# Designing a minibinder for an SRPBCC family protein

The target is an SRPBCC family protein with this sequence: MATASATIDIPASADKVWQLIGGFNSLPDWLPFIAQSELSEGGRVRSLRTADGAEVVERLRTFDDAAKTYSYSIVQAPFPATDYLATILVETQGDGARVTWSGRFAPQGVSEEEVVALFSGIYQGGLEALRANYPG

Starting minibinder: LEEQIRAVERQIRRLERKLRPVHNENFGYMMLFLRVYRELFEADPEEYERQKKAIFAAMKKLTEQAEVLEAQIRKLKKILRKLRRELRAAQ

This is the structural model for those sequences.
Amino acid sequence: MATASATIDIPASADKVWQLIGGFNSLPDWLPFIAQSELSEGGRVRSLRTADGAEVVERLRTFDDAAKTYSYSIVQAPFPATDYLATILVETQGDGARVTWSGRFAPQGVSEEEVVALFSGIYQGGLEALRANYPG
Amino acid sequence: LEEQIRAVERQIRRLERKLRPVHNENFGYMMLFLRVYRELFEADPEEYERQKKAIFAAMKKLTEQAEVLEAQIRKLKKILRKLRRELRAAQ
């Protein structure tokens, strides 16, 4: 079982950041990798289409609006990992916010080092795209 | 002391501007790899392995470049926190 994590500081309040990213259906609003998202099963499942046309289905596992965090697993995706569980967390940091995106997973078709590099980079790239929404 | 803080802040921004294209290129390789995995892992395992090896070699070089810049930024952020504490104490 491997893990990856990325963290970024955003010059906006934790509440403002959570308003953009805390909804399970919000990925297309801030993550360029994801073109579409549709909820099903009472909002517990998101069916995603990536920018290059892949289909990804993910399931919400935990959600805590007050703590500004949620976790999710993969139901089906063409990714080189199994047993995937990831968490997004937004915390107050000074006058701004700190966002952490982390996951744990087992490699499939890749080494442990390779799958860690892949997901660490995806999380970092997604958080950098998020920060671009807050130029000031 | 305020001049020192501004100088450190400028250096951090300069390094972050250098870091962005490294991360962007690395992300491009990650997207390419996910496509390679999707298309070849089951269909052509030998070609999958060849392309995977080349892509992760490129990503490793970019990650190493990023790590150098990130280490420099971490050192400067530590200095910046110290200078900001000193400024507050002087006021």

Every structure here is computed, and every statement about binding is inferred from those models rather than measured.

## The binder's first helix

In the binder's first helix, Phe27 lies against target Phe33, Ile122 and Gly125, and Tyr37 against the target's Pro78–Phe79–Pro80 loop. What happens with F27R and Y37N?

Prediction: The effect is strongly negative, and the starting design remains the incumbent. The mutant cannot be placed reliably on the target. Both mutations put polar groups against nonpolar surfaces, so either could be responsible.

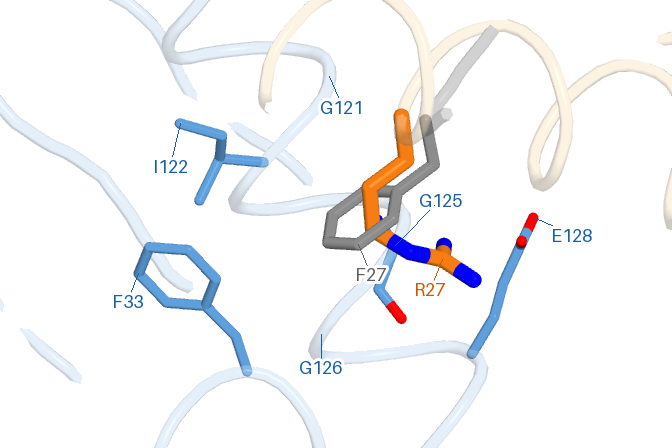
F27R, laid onto the earlier design's pose near target Phe33, Ile122 and Gly125, with the old side chain gray, the new one orange and target residues blue. Only one of the repeated predictions is pictured each time, with dashes for its possible hydrogen bonds; the description keeps to bonds found in a majority of the models.

Binder His23, also in the first helix, touches target Gln124 and hydrogen-bonds to Glu128. How does H23K fare alongside Y37L at the proline loop?

Prediction: The effect is again strongly negative. Lys23 forms a salt bridge with target Glu128, but Leu37 only grazes Pro78, and nearby contacts with target Gly109 and Val110 disappear. Leucine probably covers the loop less well than a flat ring.

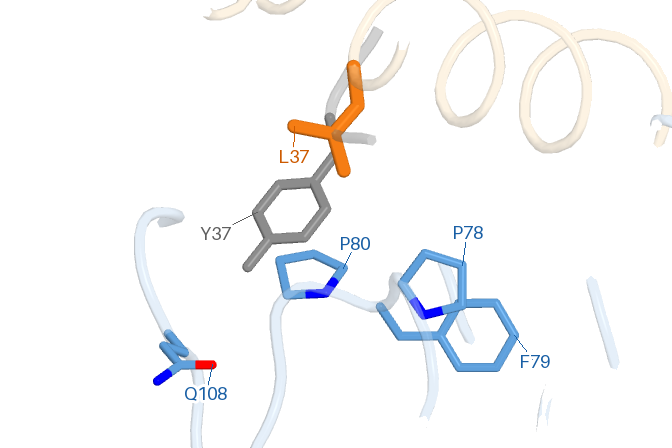
Y37L beside target Pro78, Phe79 and Pro80.

Binder Arg35, further along this helix, only brushes target Asp52. What follows from R35K with H23Q, which replaces the histidine bonded to Glu128?

Prediction: The effect is positive, and this mutant becomes the incumbent. Gln23 makes little contact with target Glu128, and Lys35 stays marginal at Asp52. The contacts do not explain the gain.

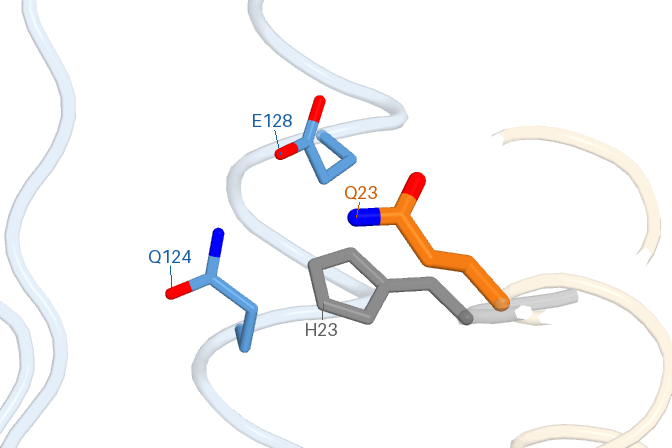
H23Q near target Gln124 and Glu128.

Still in the first helix, Arg20 has no consistent target partner, while Met31 rests on target Ile122. What do R20Y and M31R do?

Prediction: The effect is negative. Tyr20 finds no partner either. Arg31 leaves Ile122 and barely reaches target Asp52, which loses its salt bridge to binder Arg38. A charge at 31 may both sacrifice hydrophobic packing and disturb that pair.

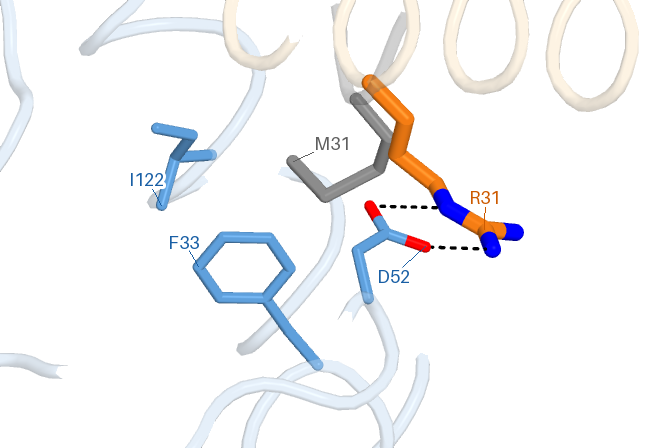
M31R among target Phe33, Asp52 and Ile122.

The binder's own Phe33 contacts target Pro80, Val110 and Leu118, one helical turn from Tyr37 on the proline loop. What if F33I and Y37A replace both rings?

Prediction: A large negative effect follows, with no dependable model of the complex. Losing so much nonpolar surface is a plausible cause, though the mutations cannot be separated.

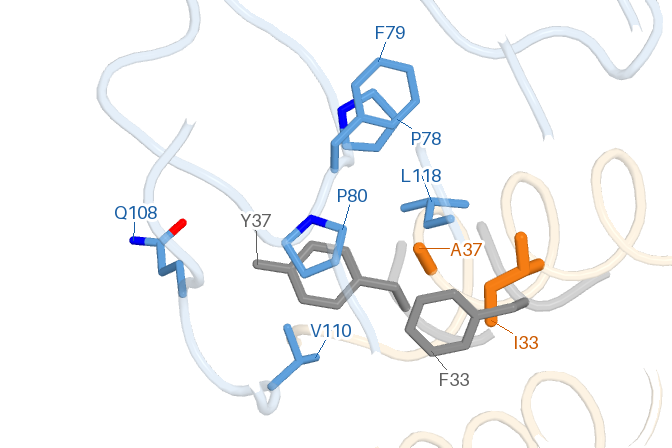
Y37A and F33I near target Pro78, Phe79, Pro80, Val110 and Leu118.

## Aromatic side chains and the target's loops

Binder Phe41, in the loop between the helices, touches target Gly109. What comes of adding hydroxyls here and to the ring facing Pro80, Val110 and Leu118, through F41Y and F33Y?

Prediction: The effect is negative. Both tyrosines keep their partners, but binder Met31 loses target Ile122. Burying a hydroxyl without a hydrogen bond could be costly, although the contacts give no clear cause.

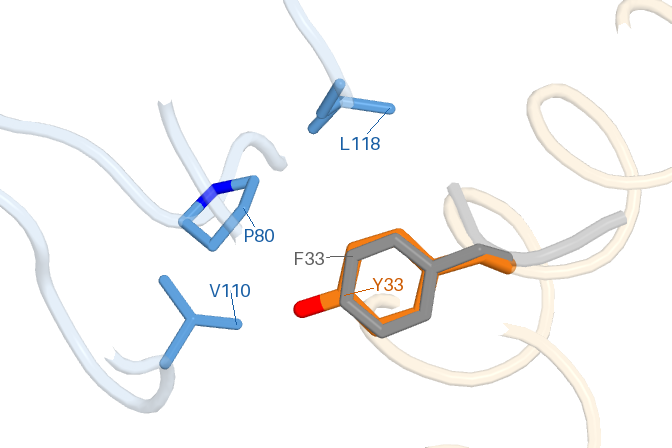
F33Y with target Pro80, Val110 and Leu118.

In the incumbent, Phe27 meets target Phe33 and Gly125, and Arg20 remains unengaged. How do R20K and F27L compare?

Prediction: The effect is neutral, so the incumbent stays. Lys20 is also unengaged, and Leu27 keeps the same partners, suggesting that this hydrophobic site can do without a ring.

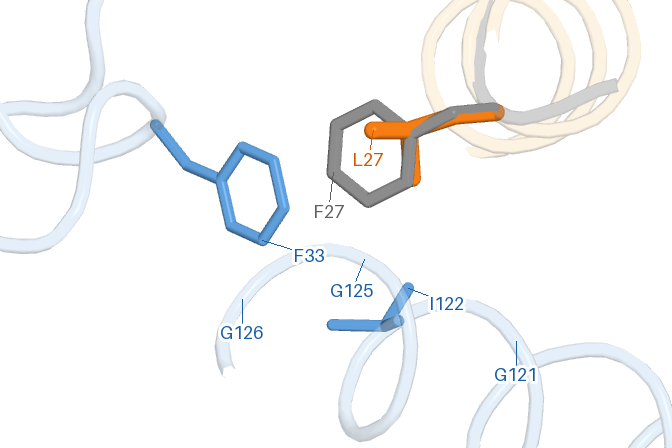
F27L near target Phe33, Ile122 and Gly125.

Phe56, in the binder's second helix, leans on target Glu114. What results from F56I together with F33L, at the site facing Pro80, Val110 and Leu118?

Prediction: The effect is strongly negative, and the mutant has no convincing placement. Both side chains become smaller, and isoleucine's branching near the backbone may fit poorly at 56. This pair alone cannot show which matters.

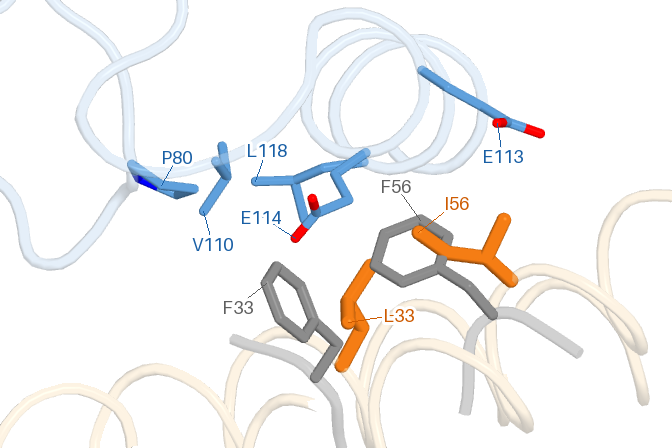
F33L and F56I near target Pro80, Val110, Glu114 and Leu118.

Consider binder Phe27, against target Phe33 and Gly125, and Tyr37, against the proline loop. What is the effect of F27M with Y37V?

Prediction: It is strongly negative, with the binding arrangement left uncertain. Methionine could plausibly supply hydrophobic contact, so suspicion falls on the short valine: every mutant lacking a ring at 37 has fared badly.

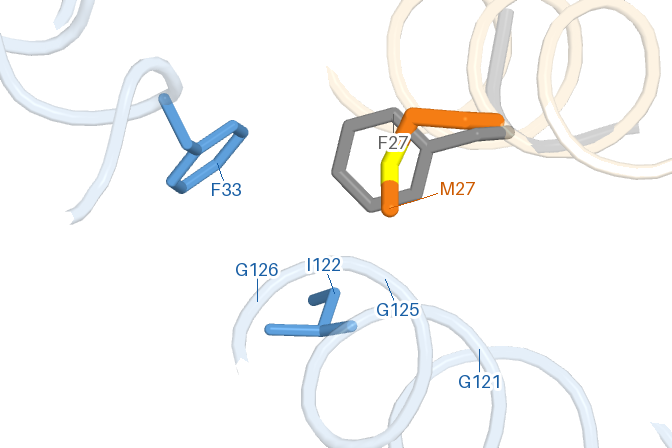
F27M beside target Phe33, Ile122 and Gly125.

Binder Leu34, in the first helix, contacts target Phe79 and Leu118. Tyr48, in the second, hydrogen-bonds to the backbone of target Gly109. How do L34I and Y48L perform?

Prediction: The pair has a negative effect. Ile34 keeps its partners, but Leu48 has no lasting target contact. Binder Phe41 shifts from Gly109 to target Gln108, and Tyr37 gains hydrogen bonds there. These apparently fail to compensate for the lost hold on Gly109.

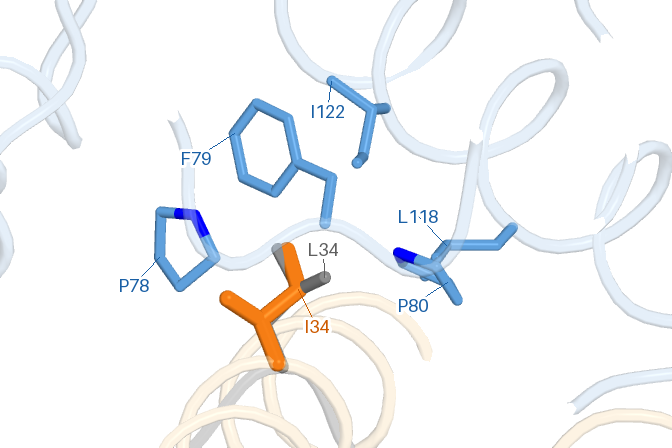
L34I near target Phe79 and Leu118.

Binder Met30, in the first helix, lies across target Leu118, Gly121 and Ile122. What happens when M30P accompanies Y37F at the proline loop?

Prediction: The net effect is neutral. Phe37 retains the loop contacts, suggesting that the ring matters more than the hydroxyl. Pro30 keeps target Gly121 and Ile122 but loses Leu118, while binder Phe27 shifts toward Gln124 and Glu128. Proline usually strains a helix, yet no overall penalty appears.

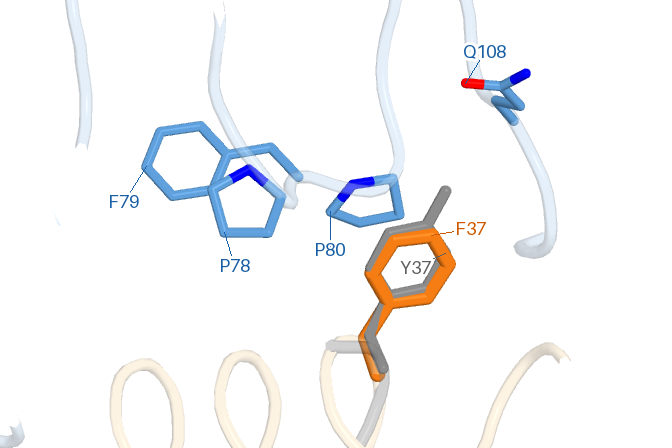
Y37F against target Pro78, Phe79 and Pro80.

## Along the target's helix

Binder Met30 and Leu34 both touch Leu118 on the target's helix, and Leu34 also meets Phe79. What does shrinking one and enlarging the other, with M30A and L34Y, do?

Prediction: The effect is strongly negative. Ala30 only skims target Leu118 and Ile122, while Tyr34 keeps Phe79 but trades Leu118 for Ala54. The bulky tyrosine may not fit where leucine sat, though the mutant changes both sites.

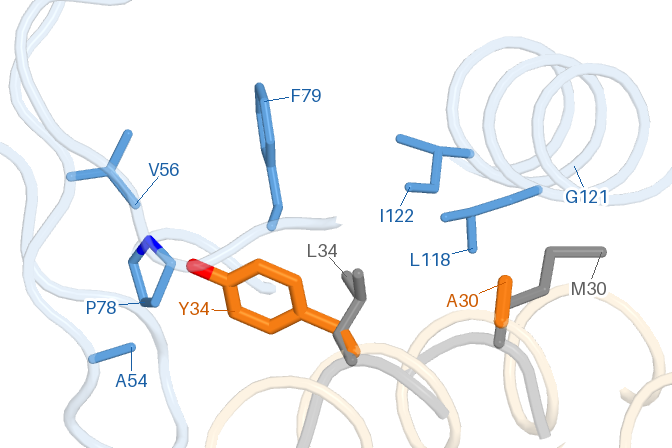
L34Y and M30A near target Ala54, Phe79, Leu118 and Ile122.

The incumbent's Gln23 hardly reaches target Glu128, and its Met30 covers Leu118, Gly121 and Ile122. How does Q23H with M30A fare?

Prediction: The effect is positive, making this the new incumbent. His23 regains target Gln124 and the hydrogen bond to Glu128. Ala30 makes little contact, but binder Arg20 now touches Glu128, and Glu16 forms a salt bridge with target Arg131. A small residue opposite Gly121 may let the helices settle together, although neither mutation is tested alone. The result also points to Tyr34 as the previous mutant's problem.

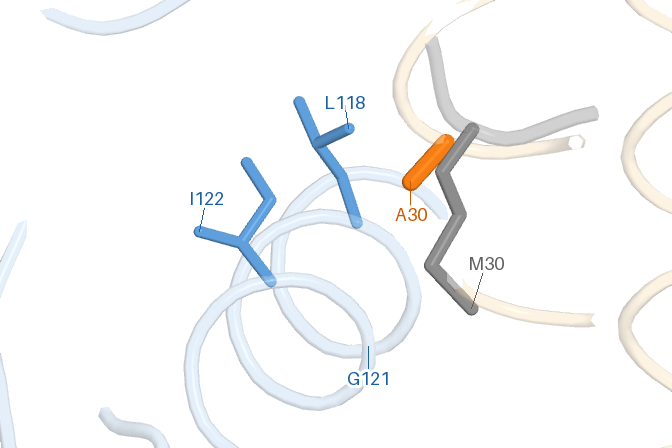
M30A facing target Leu118, Gly121 and Ile122.

Binder Phe56 now contacts target Glu114, Ala117 and Leu118, while Leu34 still meets Phe79 and Leu118. What follows from L34V and F56Y?

Prediction: The effect is neutral, and neither is carried forward. Val34 keeps its partners and adds target Pro78, while Tyr56 exchanges Leu118 for Glu113. A compact hydrophobic residue at 34 and a ring at 56 seem sufficient.

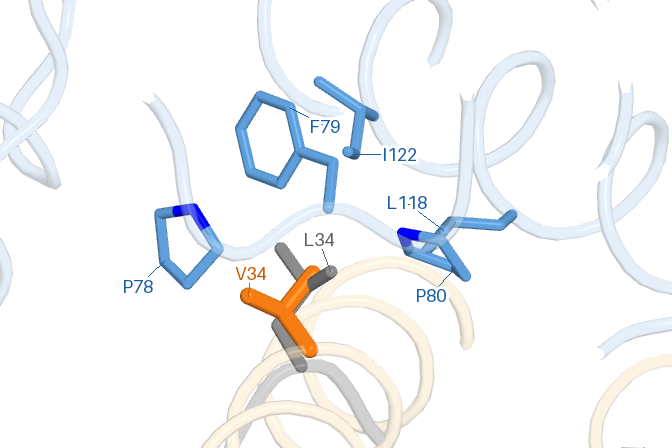
L34V with target Pro78, Phe79 and Leu118.

A turn beyond Phe56, binder Met59 lightly touches target Ala117 and Leu118. What do F56R and M59L do to this patch?

Prediction: Their effect is negative. Arg56 forms a salt bridge with target Glu114 but gives up Ala117 and Leu118, while Leu59 settles on Ala117. Binder Phe33 also loses target Pro80. An exposed charge pair probably cannot replace the ring's packing.

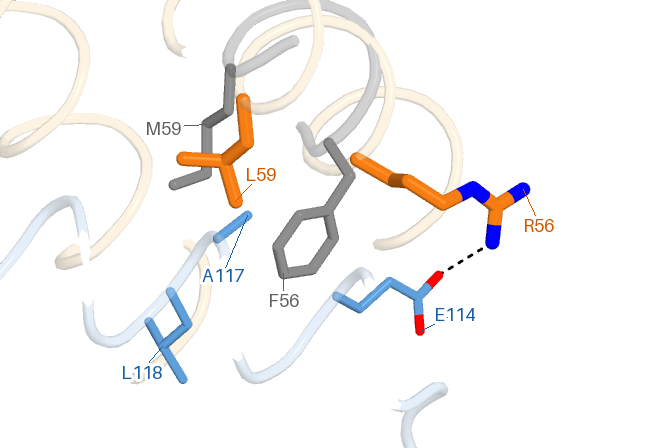
F56R and M59L beside target Glu114, Ala117 and Leu118.

Binder Phe27 contacts target Phe33, Ile122 and Gly125, and binder Phe33 contacts Pro80, Val110 and Leu118. What about F27I with F33L?

Prediction: A large negative effect results. Ile27 keeps its partners, but Leu33 retains only target Leu118. Binder Tyr37 loses Phe79, and Tyr48 loses its hydrogen bond to Gly109. The two smaller side chains may together change how the binder sits.

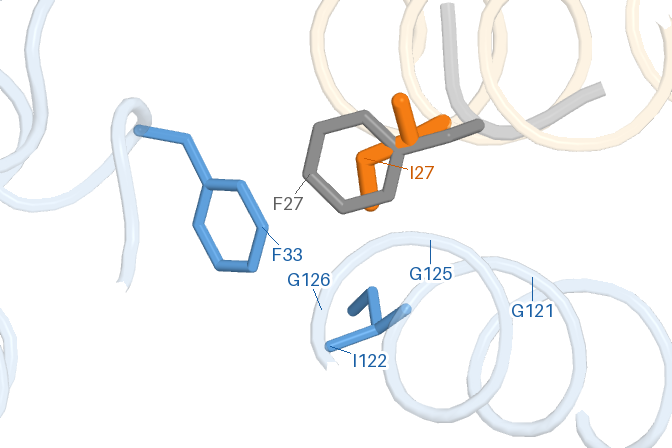
F27I near target Phe33, Ile122 and Gly125.

Binder Arg20 rests against target Glu128. What happens with R20K and F33L, the latter again facing Pro80, Val110 and Leu118?

Prediction: The effect is neutral, and the incumbent stands. Lys20 keeps target Glu128, Leu33 keeps only Leu118, and binder Tyr48 regains packing against Gly109. Leucine at 33 is therefore tolerable here, which suggests that the earlier losses with F33L owe much to F27I and F56I, alone or in combination with it.

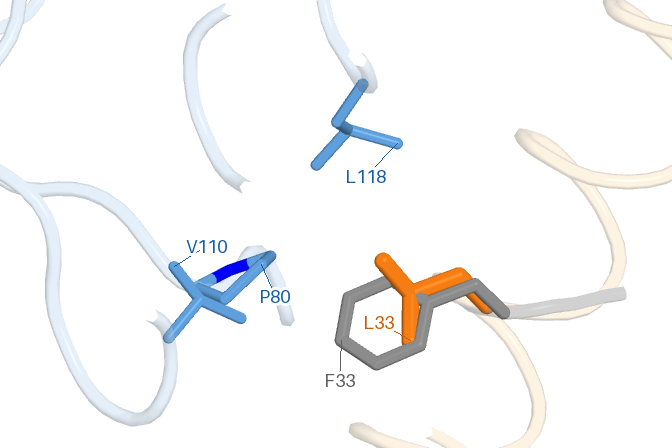
F33L near target Pro80, Val110 and Leu118.

## The whole interface

The best design differs from the start by M30A and R35K, with His23 restored, and its predicted binding is far better: LEEQIRAVERQIRRLERKLRPVHNENFGYAMLFLKVYRELFEADPEEYERQKKAIFAAMKKLTEQAEVLEAQIRKLKKILRKLRRELRAAQ

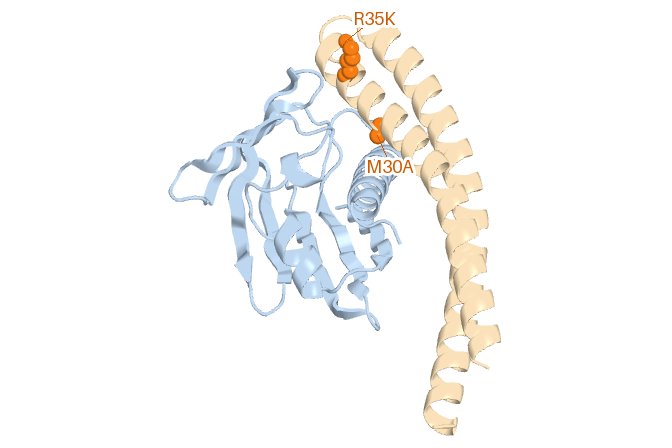
The final complex, with the target pale blue, the binder pale orange and side chains that differ from the start as orange spheres.

The predictions favor a hydrophobic face on the binder's first helix, most consistently an aromatic ring at 37 against the target's proline loop. Tyrosine or phenylalanine serves there, whereas every nonaromatic replacement belongs to a much poorer mutant. Phenylalanine suits 27 and 33, with leucine tolerated at either. Position 34 accepts leucine or valine, methionine suits 31, and alanine fits 30 when paired with His23. On the second helix, the models favor a ring at 56 and Tyr48 bonded to the backbone of target Gly109.

Polar pairs border this core in the best model: binder Glu16 with target Arg131, His23 with Glu128, Arg38 with Asp52, Lys52 with Glu114, and Lys77 with Asp9, though Lys77 also sits near the like-charged target Arg98.

Because the mutations come in pairs, the cautions are inferences. The predictions argue against arginine at 27, 31 or 56, isoleucine at 27, 33 or 56, tyrosine at 33 or 34, and trading hydrophobic packing for a new salt bridge.